# Side-chain substitutions in a nanobody against an Inovirus Gp2 family protein

The target was an Inovirus Gp2 family protein from Enterobacteriaceae.

Target sequence: MTHCHPTSTDAHLTGGDSLRKVLQQATDQYPRLVAFQLILPAVTQDTVLHFHDVVYQQVSGLAATRQLSGRPVPPTVLRWIWASPPGQTGRMLLLLNQDTFCHPRYDRPPDRCFETMKTLLRDAVSTLNDVRHHQPPEITVFRVDRTSPAQADAQYSRLRECALSLAPAATARSERISP

Starting nanobody, numbered sequentially rather than by an antibody scheme: QVQLQESGGGLVAAGGSLRLSCAASGNISSIILMGWYRQAPGKERELVASIFSRGSTNYADSVKGRFTISRDNAKNTVYLAMASLKPEDTAVYYCAAQALSGGIFIIDPQGGYDYWGQGTQVTVSS

Computed backbone of the complex, before any changes:
């Protein structure tokens, strides 16, 4: 651990600073980053743990199937940003390497791959509570493709705006800087 | 607040085994993810393994098949069983945890841990 964490607050992170660091790290790590935003009925420890277990198992299964068919599959690493704004339903943003499930050399087109992931995530939501006869959640897709540099800045800005919209209102005000 | 206490480090010959322990105390019901990191002299800290409270695990490629992370819910303790140790495994090993908090929280097995232990030295002699 380097000298970048305040000792007086012990592991406390300010929402906006932590969000910027996670987004920058993920964008730097993956030439093609994808993120999925979902709205959930509640954010509790049980909800977080259950949803993670189901999604992780489903993504790992997908990766294993792709590996068996001879497709390259990088390690599966799931990054999550969770928020439960006061008086609102819970929200989450899942970030991962697009190449885990959609590799430009082996898969076409990205929109079809994203629909597969949306189905996987909707199935995971259906395992939470009694959500019978609820409509499937809307899932918004964001991507940052650094291999297309003309688009990457705008893509990152759109993802960053989504992630900051999860933050508490006080934090969101201080982060509205780039008109 | 979560406090973490590592134990089990030491000196071992190449090919040997060690088992590290990390006991958690404080607000342990809020813990979602625990993990082990290591830092060798002159190198950056790196993830070794992590485990979610319900048991799903993640491993660095360099340790897959040799290291096993596990947990004992009754003792609020996470273990790292290290087998087939190599000199390049020599490092200070740190326990880390991430917990549910109000508002926004980040779950990232490769970073974003809020709580850290003091570290325990593992030395593998050739």
């Amino acid at each position: 651990m380097t000298h970048c964490h305040p000792t007086s607050t012990d592991a406390h992170l300010t929402g906006g600073d932590s969000l910027r660091k996670v987004l920058q790290q993920a964008t730097d790590q993956y030439p093609r980053l994808v993120a999925f935003q979902l709205i959930l009925p509640a954010v509790t420890q049980d909800t977080v743990l259950h949803f993670h277990d189901v999604v992780y198992q489903q993504v790992s299964g997908l990766a294993a199937t792709r590996q068996l068919s001879g497709r390259p599959v990088p390690p599966t690493v799931l990054r999550w940003i969770w928020a439960s704004p006061p008086g609102q339903t819970g929200r989450m943003l899942l970030l991962l390497n697009q190449d885990t499930f959609c590799h430009p050399r082996y898969d076409r087109p990205p929109d079809r791959c994203f629909e597969t992931m949306k189905t996987l995530l909707r199935d995971a939501v259906s395992t939470l509570n009694d959500v019978r006869h609820h409509q499937p959640p809307e899932i918004t897709v964001f991507r940052v493709d650094r291999t297309s540099p003309a688009q990457a800045d705008a893509q990152y800005s759109r993802l960053r705006e989504c992630a900051l919209s999860l933050a508490p209102a006080a934090t969101a005000r201080s982060e509205r800087i780039s008109p | 607040q979560v406090q973490l206490q590592e134990s089990g480090g030491g000196l071992v010959a190449a090919g040997g085994s060690l088992r590290l322990s990390c006991a958690a105390s404080g607000n342990i019901s809020s813990i979602i993810l625990m993990g082990w990191y290591r830092q060798a002299p002159g190198k950056e800290r790196e993830l070794v393994a992590s485990i979610f409270s319900r048991g799903s695990t993640n491993y660095a490629d360099s340790v897959k098949g040799r290291f096993t992370i596990s947990r004992d819910n009754a003792k609020n303790t996470v273990y790292l069983a290290m087998a087939s140790l190599k000199p390049e495994d020599t490092a200070v090993y740190y326990c880390a945890a991430q917990a549910l908090s109000g508002g926004i929280f980040i779950i990232d097995p490769q970073g974003g841990y809020d709580y850290w232990g003091q570290g325990t030295q593992v030395t593998v002699s050739s």

All structures and effects on binding described here are computed predictions, plausible perhaps, but never measured.

## Design 1: G112P

Replacing G112 in the binder's CDR3 with proline had a positive predicted effect. The glycine had made no lasting contact, whereas the proline ring rested against S18 and V22 on a target helix, and the backbone of neighbouring G111 gained a hydrogen bond to target Q25. Proline offers a compact nonpolar surface and restricts the backbone, and either property could have helped. This design became the template, the best so far and the basis for further substitutions.

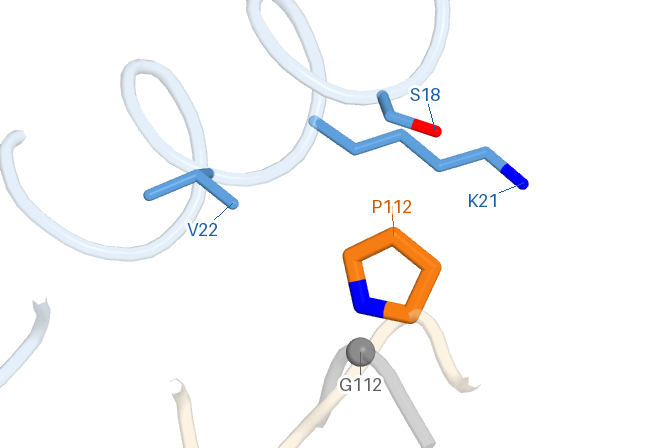
G112P beside target S18, K21 and V22, with the old side chain gray, the new one orange and target residues blue. In every panel, a dashed line is a polar contact in that particular model; the description keeps to bonds found in a majority of the models.

## Design 2: P112N

The predicted effect of P112N was strongly negative. Asparagine did not hold the contact with target S18 and V22, the nanobody settled into a different position, and its CDR1 lost contacts with target Q45 and V48. A polar, more flexible residue was probably a poor replacement for the ring against valine. Proline was retained.

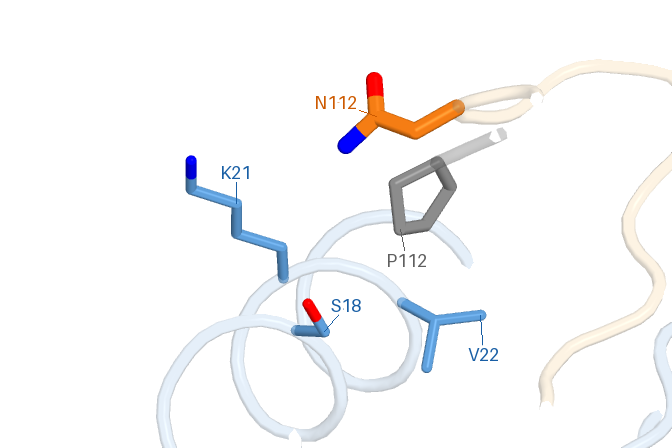
P112N with target S18, K21 and V22.

## Design 3: I106V and P112M

Combining I106V and P112M in CDR3 also had a large negative predicted effect. Valine still touched target V22 but no longer S18, methionine found no stable partner, and the binder again moved. Neither substitution could be blamed alone, although methionine's lack of contact suggested that nonpolar character was not enough at position 112. The template was unchanged.

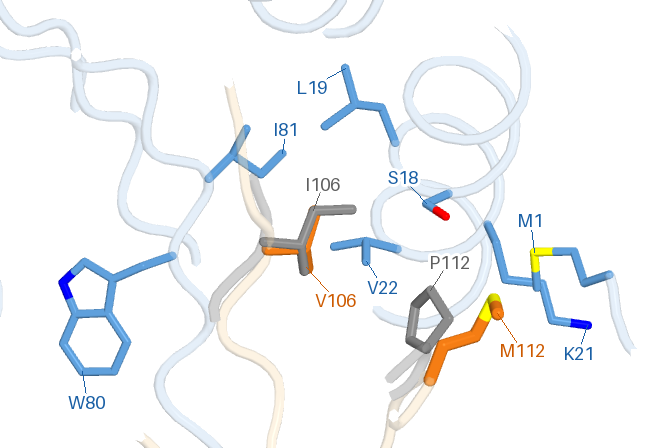
I106V and P112M near target S18, L19, V22 and I81.

## Design 4: F52Y and L100F

With F52Y in CDR2 and L100F in CDR3, the predicted effect was positive. The template's leucine had only grazed the target, while the larger phenylalanine lay against T44, Q45, V48 and S84. At binder position 52, tyrosine touched target H52 more lightly than phenylalanine had, and just brushed L78 and W80. Binder R54 also gained a salt bridge to target D53. Fuller packing at position 100 was a plausible explanation, but the substitutions were not tested separately. Both entered the template.

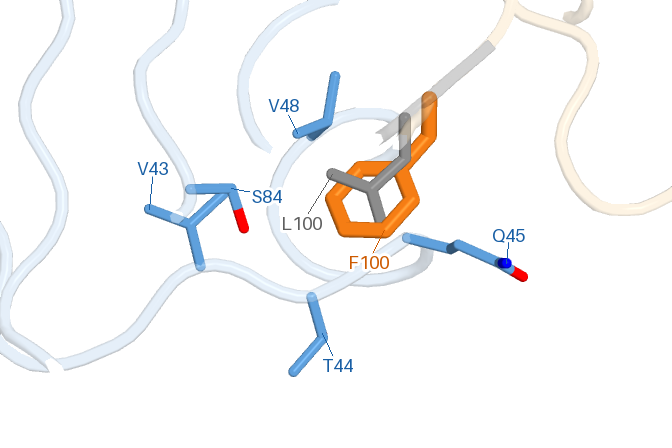
L100F with target V43, T44, Q45, V48 and S84.

## Design 5: G102V, G111D and D114N

Together, the CDR3 substitutions G102V, G111D and D114N had a strongly negative predicted effect, and the binder could no longer be placed reliably. In the template, G102 had skimmed target S84, the G111 backbone had hydrogen-bonded to target Q25, and D114 had made no persistent contact. Glycine permits backbone angles that other residues resist, so the loop may have needed one or both glycines, though the cause remained unresolved. None of these substitutions was kept.

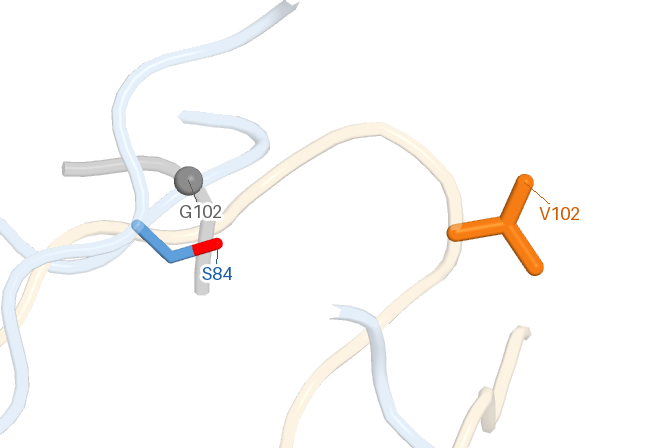
G102V near target S84, with the variant overlaid on the template's pose.

## Design 6: F100L and G103R

Pairing the reversion F100L with G103R gave a negative predicted effect. Leucine touched target Q45, V48 and L49 but gave up the phenylalanine's contacts with T44 and S84. Arginine preserved the backbone hydrogen bond from position 103 to target S84 and added contact with P86. The cost could have come from the smaller side chain at 100, the loss of glycine at 103, or both. The template stood.

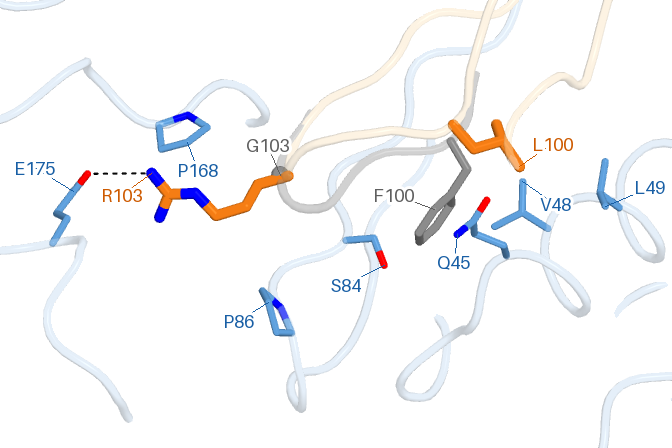
F100L and G103R among target Q45, V48, L49, S84 and P86.

## Design 7: I32Y

For I32Y in CDR1, the predicted effect was negative. Isoleucine had sat against V48 and L49 on a target helix, and tyrosine kept only L49. The binder was displaced, with its F100 leaving target T44 and S84. The ring may have been too bulky for a surface shared with F100, so isoleucine stayed.

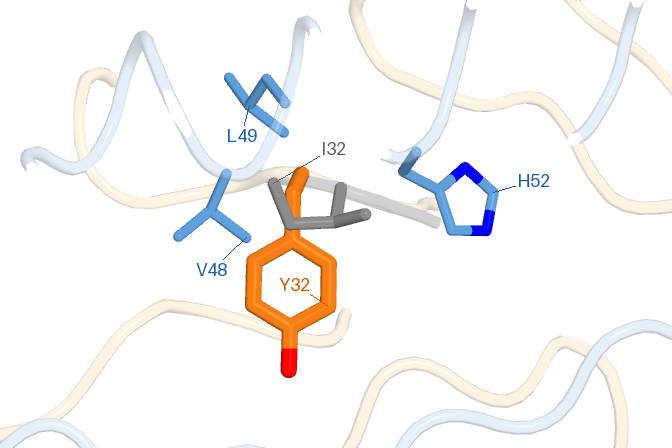
I32Y beside target V48, L49 and H52.

## Design 8: I107R

The CDR3 substitution I107R produced a large negative predicted effect and left no dependable model of the complex. Isoleucine had nestled against target H52 and W80 while its backbone hydrogen-bonded to that of W80, on a target strand. Placing a long, charged side chain against these rings probably disrupted both the packing and the backbone pairing. The substitution was discarded.

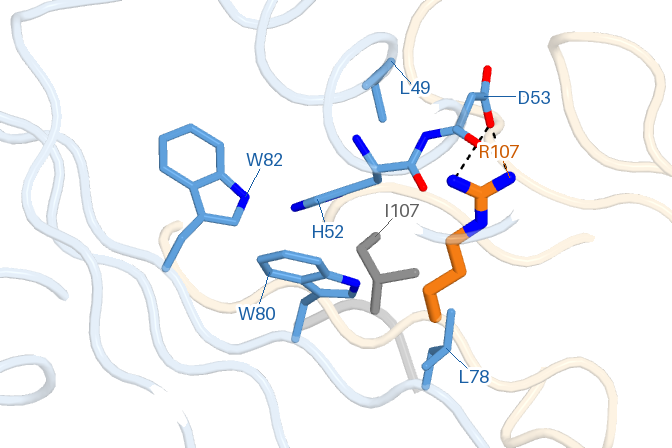
I107R among target L49, H52, W80 and W82.

## Design 9: I32F

Phenylalanine at binder position 32 had a negative predicted effect. It maintained the isoleucine's contacts with target V48 and L49, but binder F100 lost T44 and V48. Both aromatic replacements had thus disturbed F100, which pointed to ring bulk, more than tyrosine's hydroxyl, as the difficulty. The template kept I32.

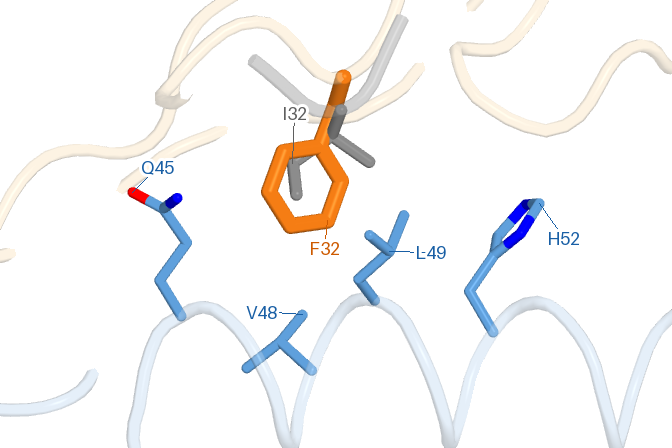
I32F with target Q45, V48, L49 and H52.

## Design 10: R54N

The predicted effect of R54N in CDR2 was neutral. Asparagine remained against target D53 and exchanged the arginine's salt bridge for a hydrogen bond. A positive charge therefore appeared dispensable here, and the template was left as it was.

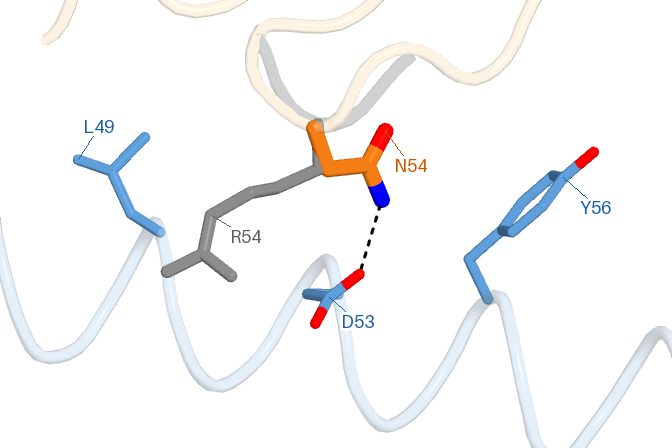
R54N near target L49, D53 and Y56.

## Design 11: N58K

N58K, also in CDR2, made essentially no predicted difference. Asparagine had made glancing contact with target V77, and lysine did no more with T76. At the rim of the interface, the added charge seemed to have no partner, and it was not adopted.

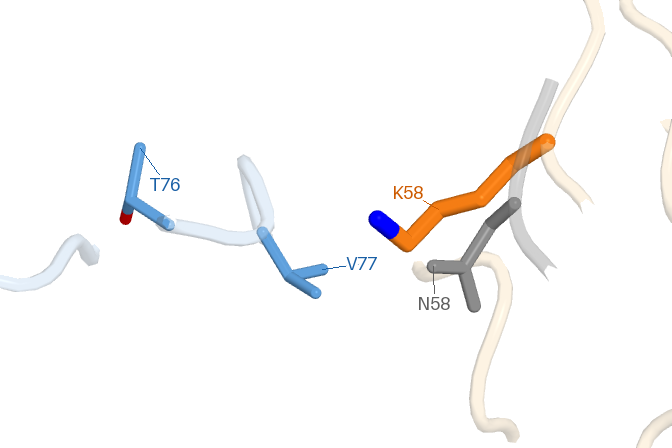
N58K beside target T76 and V77.

## Design 12: R54Y, F100M and D108S

Introducing R54Y in CDR2 with F100M and D108S in CDR3 had a positive predicted effect. Tyrosine gave up the salt bridge to target D53 but spread across H52, D53 and Y56 and hydrogen-bonded to W80. Methionine lay along target Q45, V48 and L49, releasing T44 and S84, while binder I32 moved from V48 and L49 to target H52.

Serine at 108 kept the aspartate's hydrogen bond to target Q25, replaced its salt bridge to R79 with a hydrogen bond, and also touched V22. Closer fit seemed to outweigh the lost charge pairs, although no single substitution could claim the gain. All three were carried into the template.

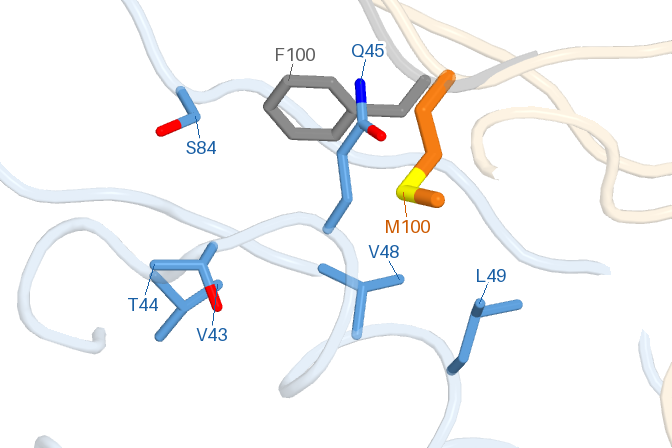
F100M with target T44, Q45, V48, L49 and S84.

## Design 13: N58L

Leucine at binder position 58 was neutral in its predicted effect. Like asparagine, it only brushed target V77. Polar, charged and nonpolar residues had now fared alike there, as expected of a peripheral position. Asparagine remained.

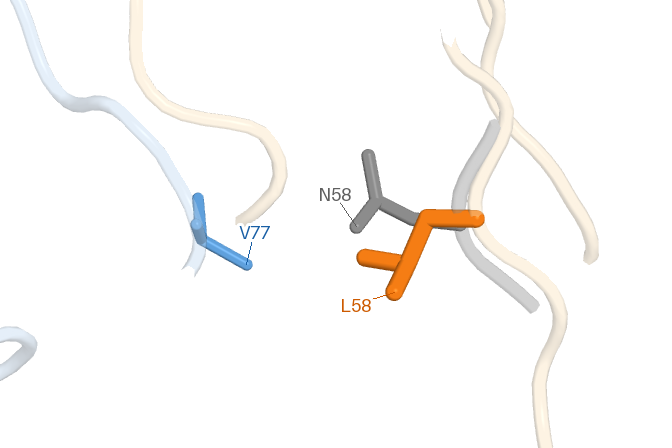
N58L next to target V77.

## Design 14: I32S, M100I and S108Y

The predicted effect of I32S, M100I and S108Y together was sharply negative, with no credible binding arrangement. In the template, I32 had touched target H52, M100 had covered Q45, V48 and L49, and S108 had fitted among V22, Q25 and R79. Lost nonpolar surface at 32, branching near the backbone at 100 and crowding at 108 were all possible causes. The template was preserved.

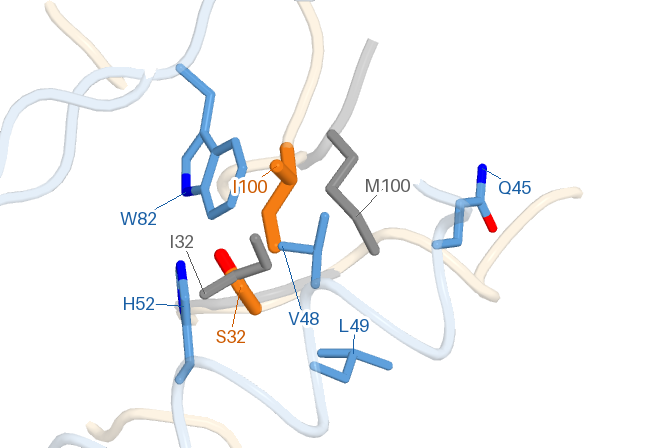
I32S and M100I near target Q45, V48, L49 and H52, with the variant overlaid on the template's pose.

## Design 15: Y54T

Y54T in CDR2 carried a large negative predicted effect. Threonine touched only target L49, abandoning H52, D53, Y56 and the hydrogen bond to W80. The binder repositioned, and its Y52 lost a hydrogen bond to the backbone of target L78. Arginine, asparagine and tyrosine had all reached target D53, and threonine was probably too short to do so. Tyrosine was kept.

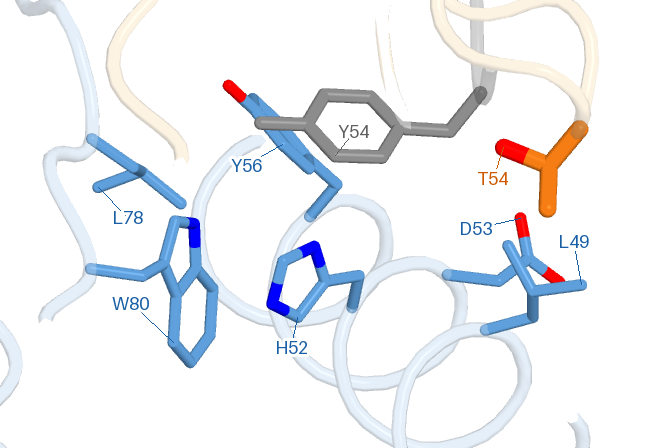
Y54T among target L49, H52, D53, Y56 and W80.

## Design 16: I106V

On its own, I106V in CDR3 had a negative predicted effect. Valine touched the same target residues as isoleucine, S18, L19, V22 and I81, so the contacts did not explain the result. With one carbon fewer, it may have filled this largely nonpolar site less snugly. Isoleucine stayed in the template.

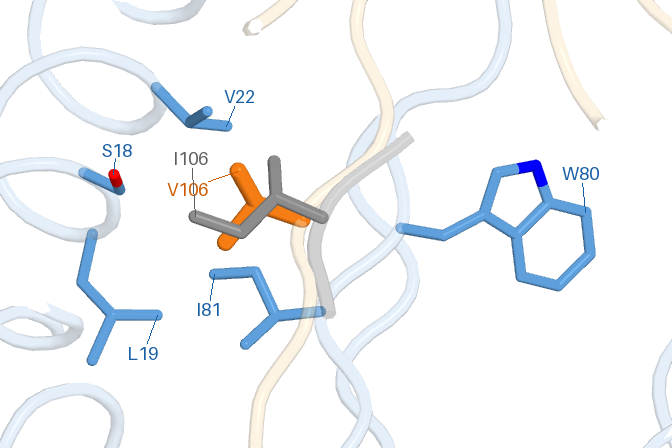
I106V with target S18, L19, V22 and I81.

## Design 17: F105L

The predicted effect of F105L in CDR3 was strongly negative. The backbone hydrogen bond to target W82 survived, but leucine lost the phenylalanine's side-chain contact with that tryptophan. Backbone pairing alone was apparently insufficient without a broad aromatic face against W82, and the substitution was not retained.

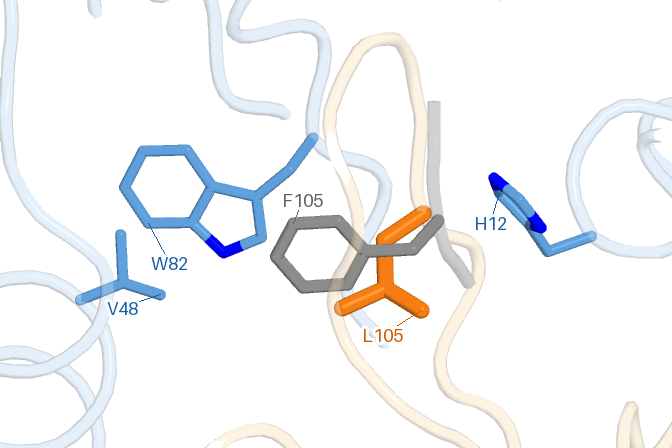
F105L near target H12, V48 and W82.

## The best design

Design 12 was the best overall, carrying F52Y, R54Y, L100M, D108S and G112P relative to the start. Their combined predicted effect was strongly positive, and the interface was modelled with confidence.

Final sequence: QVQLQESGGGLVAAGGSLRLSCAASGNISSIILMGWYRQAPGKERELVASIYSYGSTNYADSVKGRFTISRDNAKNTVYLAMASLKPEDTAVYYCAAQAMSGGIFIISPQGPYDYWGQGTQVTVSS

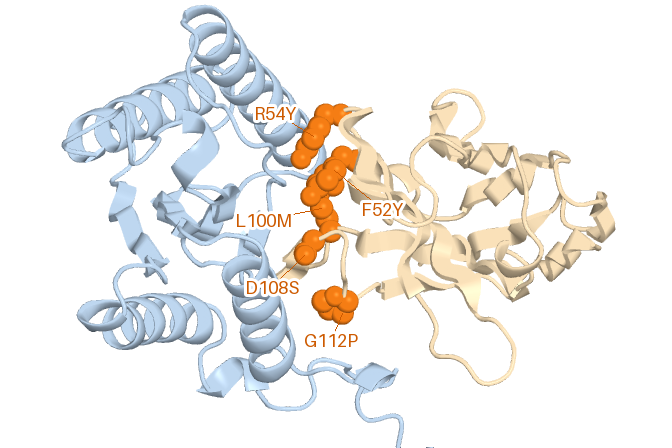
The final complex, with the target pale blue, the binder pale orange and side chains that differ from the start as orange spheres.

## What the target wants from a binder

The predictions favored a CDR3 that paired its backbone, at G103, F105 and I107, with target S84, W82 and W80. Along that stretch, they favored an aromatic ring at 105, isoleucine over valine at 106, and a nonpolar residue at 107. Proline at 112 suited target S18 and V22, and the best design placed a small hydrogen-bonding serine at 108, between target Q25 and R79.

Against the target helix bearing Q45 to Y56, the preferred combination was isoleucine at binder position 32, methionine at 100 and tyrosine at 54, with binder Y52 hydrogen-bonding to the nearby L78 backbone. Support for Y52, M100 and S108 came only from combined substitutions. Position 58 was permissive, and the salt bridges appeared replaceable.

The predictions disfavored aromatic bulk at 32, threonine at 54, leucine at 105, arginine at 107 and loss of the proline at 112. Less certainly, they also argued for leaving the CDR3 glycines at 102, 103 and 111 in place.